Student: The target is an isochorismatase-like domain-containing protein from Verrucomicrobiota, possibly just one domain of it, and the binder is a 63-residue minibinder.

Target: MVNFENENRYSFKRVSGLVLDMQPRLLGGIAEKDDLVDAVSIFCKAMNLFDIRTVITEQVPSKLGETATQISSLCTDSPRFSKKTFSAFGESSFASWVEKEKIQHLIITGIETPICVYLSAVDAIKQGMDVTVLTDCIGARRLGDAKQCLGQLESIGCHLLPLETLLYSLLGSADHEVFRSISGLVRSRAPMI

Starting design: MLSEENRDILRRFEEYVASLDDDDDEVVQVYFRQFISDLLELDANGDEERVAKLIEHLRSFLE

Folding the sequences together gives this model.
């Protein structure tokens, strides 16, 4: 069970969202990439409303370009880590940031599910972190591979949740000060069909 | 079956990938080789819409 109660409701200092390699030059191989970019954008807006930090990783941005501007414009205060590793934890600046900030829970979005997402989640679990992977905020070229890897992540203790489940878990009730704003974001999502 | 135009774009993209030769380019080549493999698979499956989208994506690297 995902447990966000170990922090008081006004401090999520040990929780961070991860926006993993959401670069247009990589997204070109991803089916439904526009829906994915929209979902991650909604995730980032929600993290801002909850005052939960997000961080961005970029795979070789000198060659593969930067994070989609629809997302990065929502994350202006977020640290950015350029990497040439698949796991985010292979980049020492990211790994050091996680340790320095004492991050205990990583909420993973981005691409690709069977590669950088999977490997980063495994590394986070090995470090004793709680991991949530947002199943509608991740993408892959090969959906069968993604399904296989998600099964493996669940078996090692990752929480595989849709974005709405996360958001309502963070709200707790309709009395939360950002309830109406979050509810508005949820209603703004494109139809699932 | 890729059209002549699409085969030309693929050939030019393969030459572009082959020209990459520094340490940062090795990781980039992994992604580019995946795009090539995906294109050929989509073509073999007759997925003309996905082929067209992926070809336009490959073209964007040749500009």

How does the binder sit?

Tutor: Its second helix does most of the touching. Binder V27, V28, V30, Y31 and F32 cover a patch formed by target L26, Q59, V60, L64 and F86. Acidic residues pair with target K63 and K84 at one end, and R141 and R142 at the other. The third helix rests against target R25 and G28. Every structure and outcome here is computed, not measured.

Student: Binder H57 lies against target R25 and G28, hydrogen bonding to the R25 backbone, and binder F61 also leans on R25. Would H57→N/F61→D strengthen the grip?

Tutor: No, the predicted grip is far weaker, and the mutant has no reliable placement on the target. Losing both rings may unseat the third helix, though neither edit can be blamed alone.

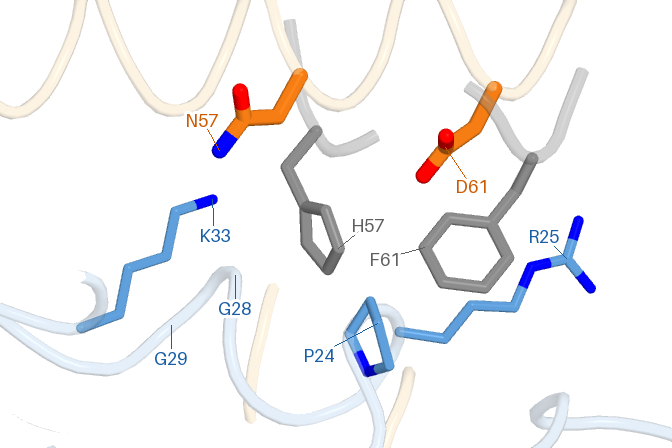
H57→N/F61→D overlaid on the starting pose near target R25, G28 and G29, with old side chains gray, new ones orange and target residues blue. In every panel, a dashed line is a polar contact in that particular model; the text follows the consensus of the predictions, so the two can differ.

Student: Binder D24 touches target V60 and forms a salt bridge with K84, while binder V30 meets target F86. Give me a call on D24→S/V30→Y: keep, cut, or indifferent?

Tutor: Cut; predicted binding worsens. Y30 reaches target I115 as well as F86, but S24 only grazes target K63, and binder D22 loses its bridge to that lysine. The lost charge pairs may outweigh the added contact.

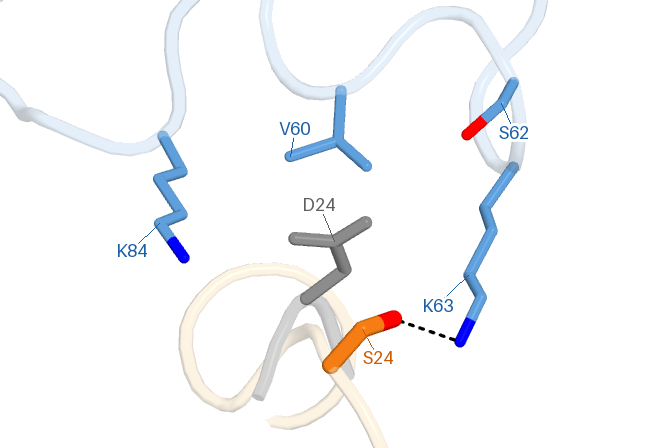
D24→S beside target V60, K63 and K84.

Student: Back to binder H57, on target R25 and G28. Is the H57→F mutant worse at binding than the starting design?

Tutor: No, it is predicted to be better, and becomes the current lead. F57 gives up the hydrogen bond but keeps both neighbours. A flat, nonpolar ring probably suits the exposed backbone at a glycine and the hydrocarbon stem of an arginine.

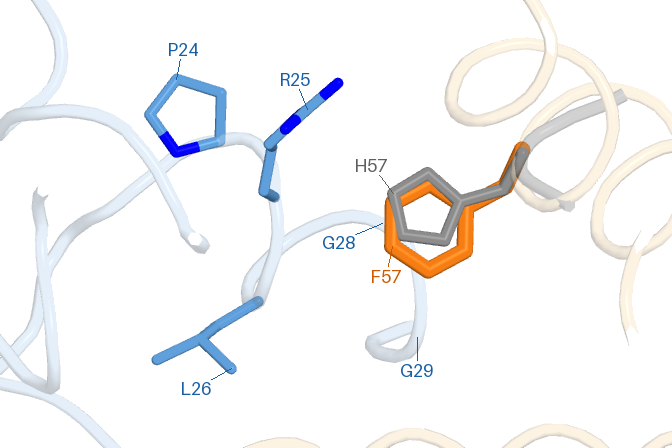
H57→F beside target R25 and G28.

Student: In the current lead, binder F35 contacts target L26 and R141, while binder E63 has no lasting contact. Does F35→Q/E63→Q reduce affinity?

Tutor: Yes, predicted affinity falls sharply. Q35 merely brushes target G29 and R141, and Q63 stays clear, although binder D38 gains a bridge to target R142. The lost ring is the likelier cause.

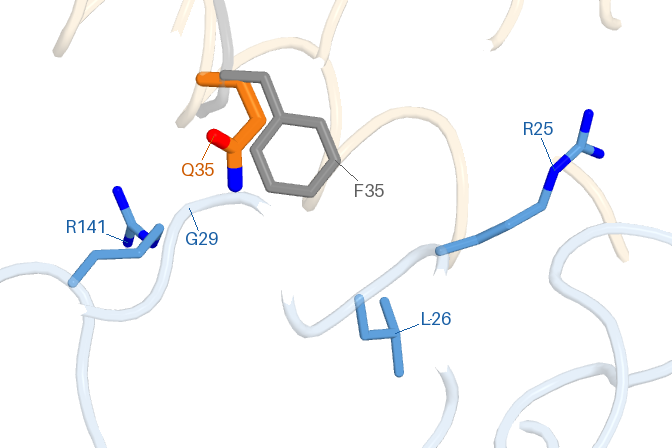
F35→Q among target L26, G29 and R141.

Student: Binder F32 rests on target L64, and F57 on target R25 and G28. Would F32→Y/F57→Y tighten the hold?

Tutor: No, the modelled hold is much weaker. Both rings keep their partners, and Y57 adds a hydrogen bond to the target R25 backbone. The contacts don't explain the drop, though a hydroxyl can be costly to shield from water.

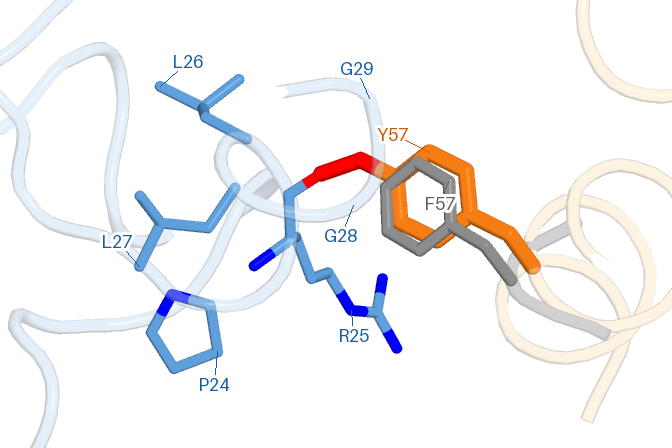
F57→Y beside target R25 and G28.

Student: Binder L20 skims target K63, and V27 nestles among target Q59, V60, K84 and F86. Keep or cut L20→H/V27→E?

Tutor: Cut; computed binding worsens. H20 makes no steady contact and E27 retains only K84. Binder D25 settles against target K63, but D24 loses its bridge to target K84 and Y31 its hydrogen bond to target Q59. A charge probably fits poorly in the valine's largely nonpolar niche.

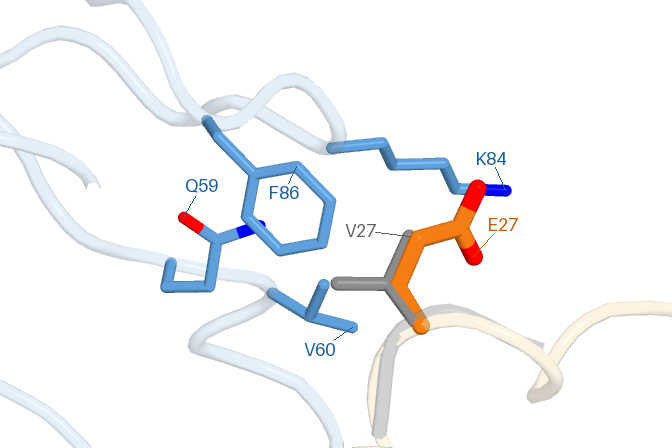
V27→E among target Q59, V60, K84 and F86.

Student: Binder E48, in the third helix, has no regular partner on the target. Is E48→T worse than the current lead?

Tutor: No, it is predicted to be equivalent. T48 also stays off the target, which probably explains it, and the edit is not carried forward.

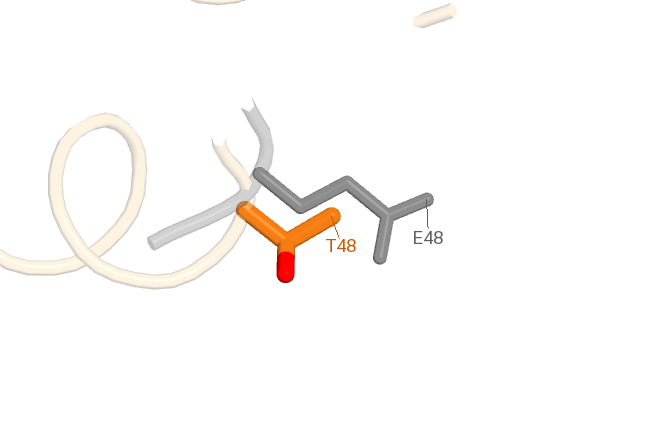
E48→T, with no target residue close enough to draw.

Student: Binder E41 pairs with target R142, and F61 leans on target R25. Does E41→G/F61→Y lower affinity?

Tutor: Yes, it lowers the expected affinity. Y61 adds a hydrogen bond to the R25 backbone and a few contacts appear elsewhere, but G41 loses the salt bridge. Glycine may also loosen the helix.

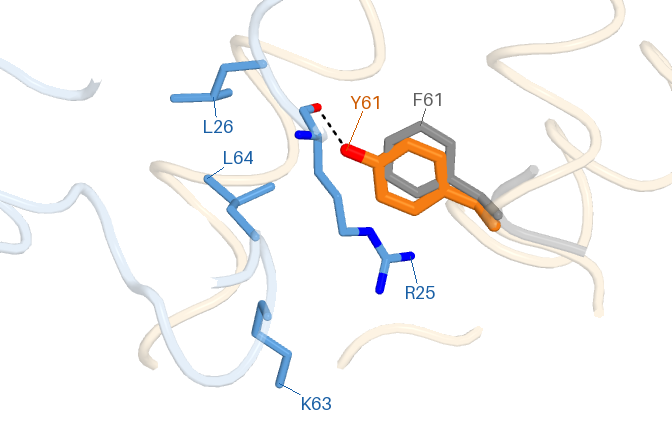
F61→Y near target R25, L26, K63 and L64.

Student: Binder D38 lies against target R141 in a salt bridge, and E41 bridges to target R142. Would D38→E/E41→D strengthen the grip?

Tutor: No, it is predicted to weaken it greatly. D41 keeps its bridge and binder Q34 gains a hydrogen bond to R141, but E38 hardly meets either arginine. The charges are unchanged, so side-chain length seems to matter.

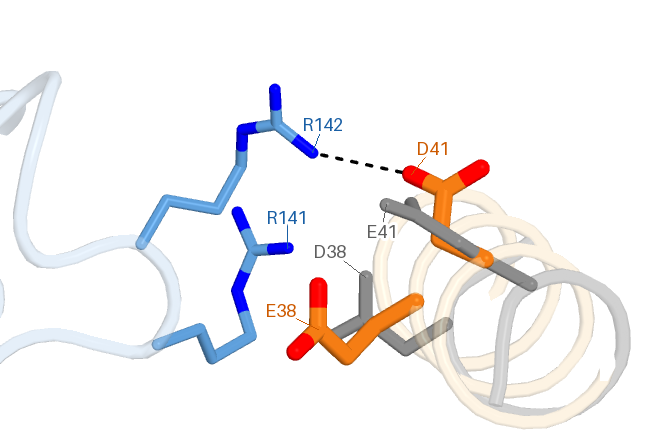
D38→E/E41→D facing target R141 and R142.

Student: Binder Q34 touches target R141, and F57 covers target R25 and G28. What is your call on Q34→N/F57→Y?

Tutor: Cut; predicted binding is far worse. N34 still touches R141, Y57 again bonds to the R25 backbone, and binder D38 gains a bridge to target R142, so the contacts offer no explanation. Tyrosine at 57 is suspect after two poor mutants, but each carries another edit.

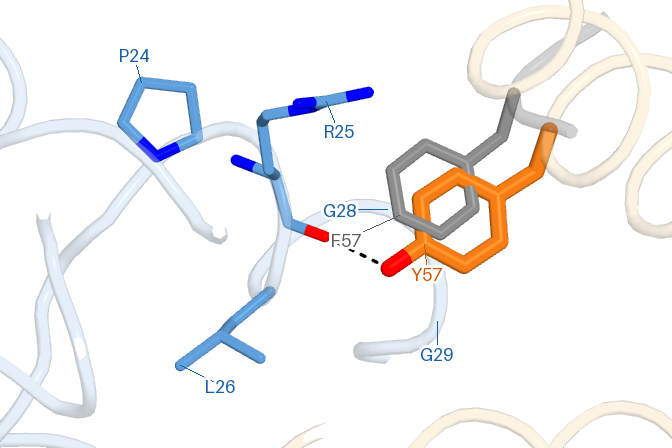
F57→Y near target P24, R25 and G28.

Student: Binder S60 only brushes target R25. Is S60→G a worse binder than the current lead?

Tutor: Yes, it is predicted to be worse. G60 brushes R25 just the same, so the cause may lie within the binder, where glycine could destabilize the third helix.

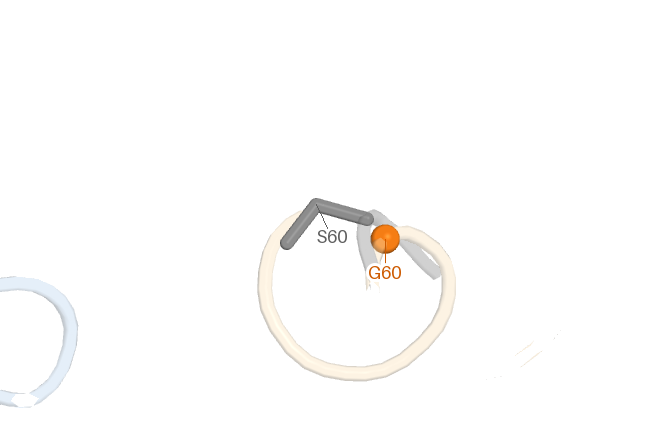
S60→G, with no target residue close enough to draw.

Student: Binder D38 bridges to target R141, and F57 lies over target R25 and G28. Does D38→W/F57→S reduce affinity?

Tutor: No, predicted affinity is about level, so the current lead stays. S57 has just a hydrogen bond to the R25 backbone, while W38 spreads across target G29, R141 and R142 and bonds to the G29 backbone. Binder R50 and L54 also gain contacts, and V27 leaves target Q59. Gains around the tryptophan may offset the lost ring.

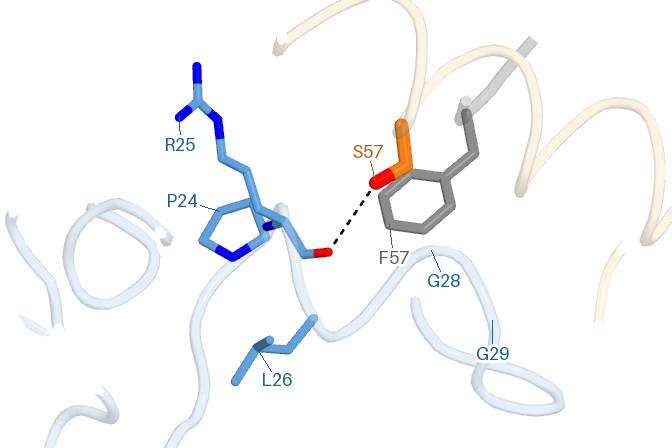
F57→S beside target R25 and G28.

Student: Binder F32 rests on target L64, and Q34 on target R141. Would F32→L/Q34→M improve the grip?

Tutor: Yes, it strengthens predicted binding, and this mutant becomes the current lead, retaining H57→F. L32 only skims L64, while M34 keeps R141 and reaches target I115. Methionine's flexible, nonpolar chain plausibly suits both, though the two edits share the credit.

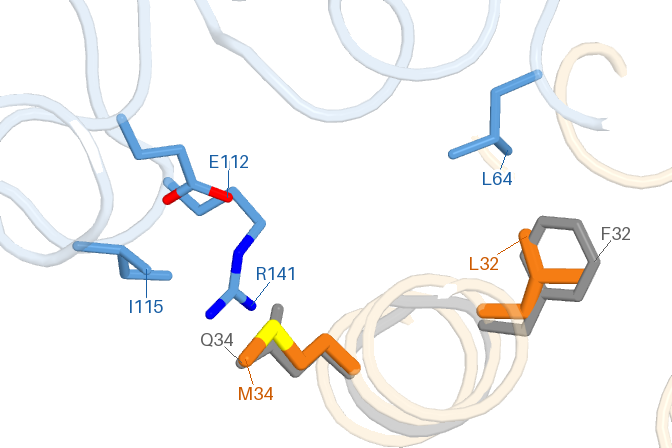
F32→L/Q34→M near target L64, I115 and R141.

Student: Binder L20 grazes target K63, and E41 pairs with target R142. Keep, cut, or indifferent on L20→Y/E41→R?

Tutor: Cut; modelled binding worsens. Y20 makes fuller contact with K63, but R41 puts a positive charge beside R142. Trading attraction for repulsion is the likely cost.

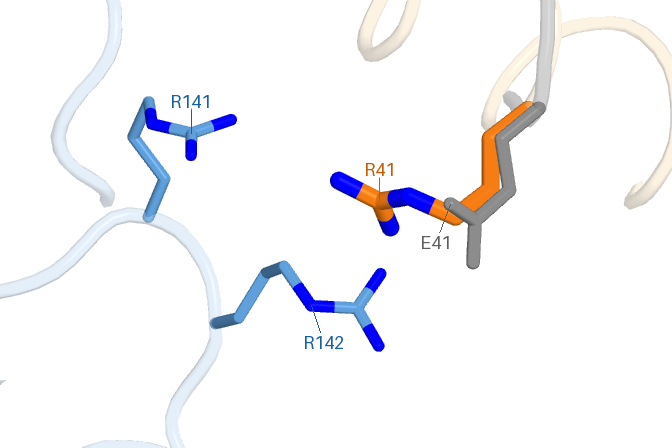
E41→R facing target R141 and R142.

Student: Binder Y31 contacts target L26, Q59 and F86, with a hydrogen bond to Q59. Is Y31→L worse than the current lead?

Tutor: No, it is computed to be equivalent, and Y31 stays. L31 meets the same residues without the hydrogen bond, while binder M34 gains a backbone hydrogen bond with target R141 and F57 reaches target G29. Filling this spot may matter more than the hydroxyl.

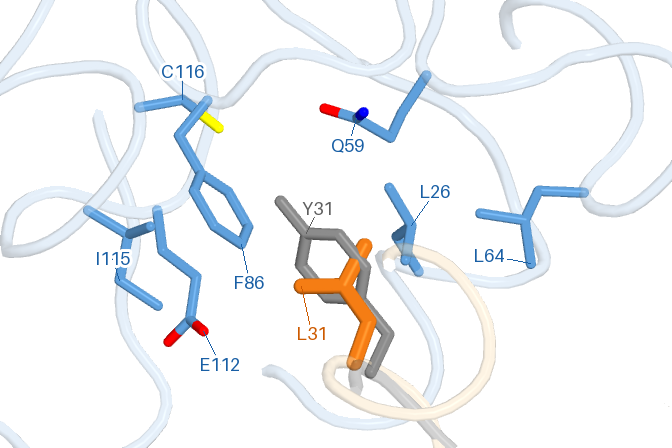
Y31→L among target L26, Q59 and F86.

Student: Binder D21 and E26 have no lasting target contacts. Does D21→K/E26→R reduce affinity?

Tutor: No, predicted affinity stays about as it is, and the edits are left behind. Binder V27 picks up target F86, but neither new side chain engages the target, which is probably why reversing their charges is tolerated.

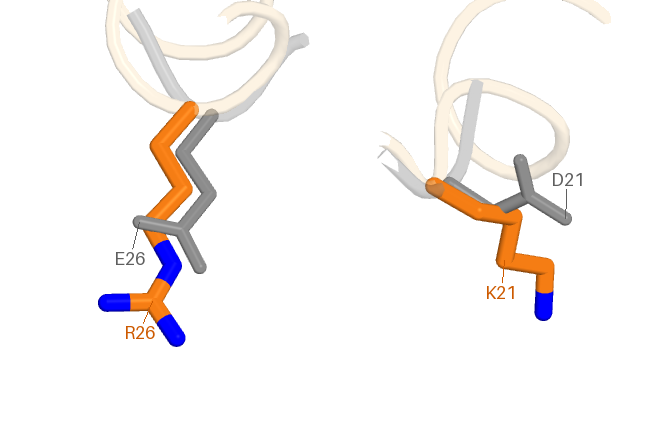
D21→K/E26→R, with no target residue close enough to draw.

Student: Binder E49 and L58 also sit clear of the target. Would E49→A/L58→F strengthen the hold?

Tutor: No, expected binding stays roughly where it was. Neither replacement finds a steady partner on the target, and the current lead stands.

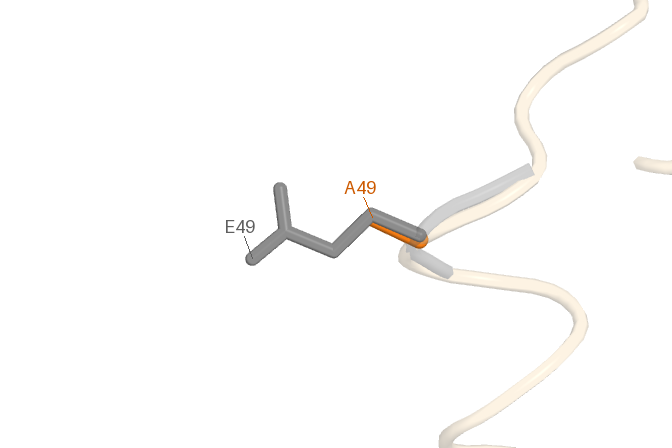
E49→A, with no target residue close enough to draw.

Student: Binder R50 lightly touches target A31, and F57 covers target R25 and G28. Your call on R50→F/F57→L?

Tutor: Cut; predicted binding is much worse. F50 settles onto A31, but L57 loses G28, and binder F35 comes away from target G29 and R141. Either edit might be shifting the helices on that surface.

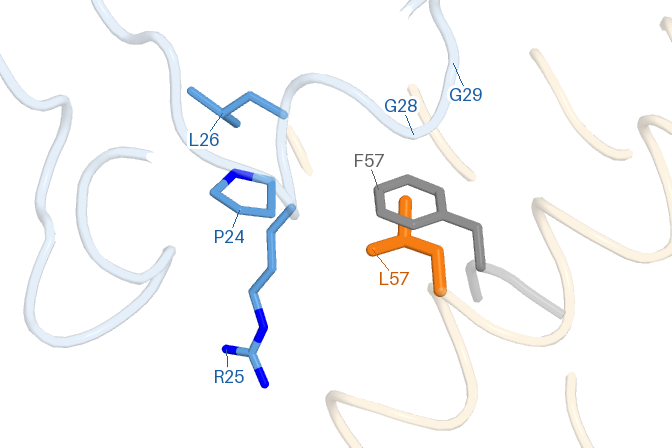
F57→L beside target R25 and G28.

Student: Which design is best overall?

Tutor: The one carrying F32→L/Q34→M/H57→F. It is predicted to bind far better than the start, with a confidently modelled interface.

Final design: MLSEENRDILRRFEEYVASLDDDDDEVVQVYLRMFISDLLELDANGDEERVAKLIEFLRSFLE

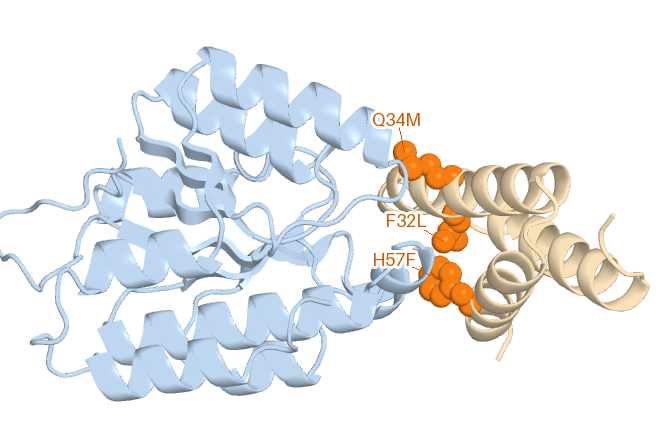
The final complex, with the target pale blue, the binder pale orange and side chains that differ from the start as orange spheres.

Student: So what does this target want from a binder?

Tutor: The predictions favor a largely nonpolar second helix with acidic residues at both ends. In the middle, binder V27 and V28 cover target Q59, V60 and L64, tyrosine or leucine at 31 meets target L26 and F86, and F35 spans target L26, G29 and R141. Binder M34, paired with L32, extends that face to target I115. At the ends, binder D24 and D25 pair with target K84 and K63, and D38 and E41 with target R141 and R142.

On the third helix, the predictions favor phenylalanine at 57 and 61, against the stretch around target R25. The ring at 57 is not indispensable, since serine holds level when tryptophan sits at 38.

They disfavor glycine at 60 and, with less certainty because the edits come in pairs, a charge at 27, a polar residue at 35, tyrosine at 57, glycine or arginine at 41, and swapping the acids at 38 and 41. An extra hydrogen bond is no assurance of better predicted binding, and edits that stay clear of the target change little.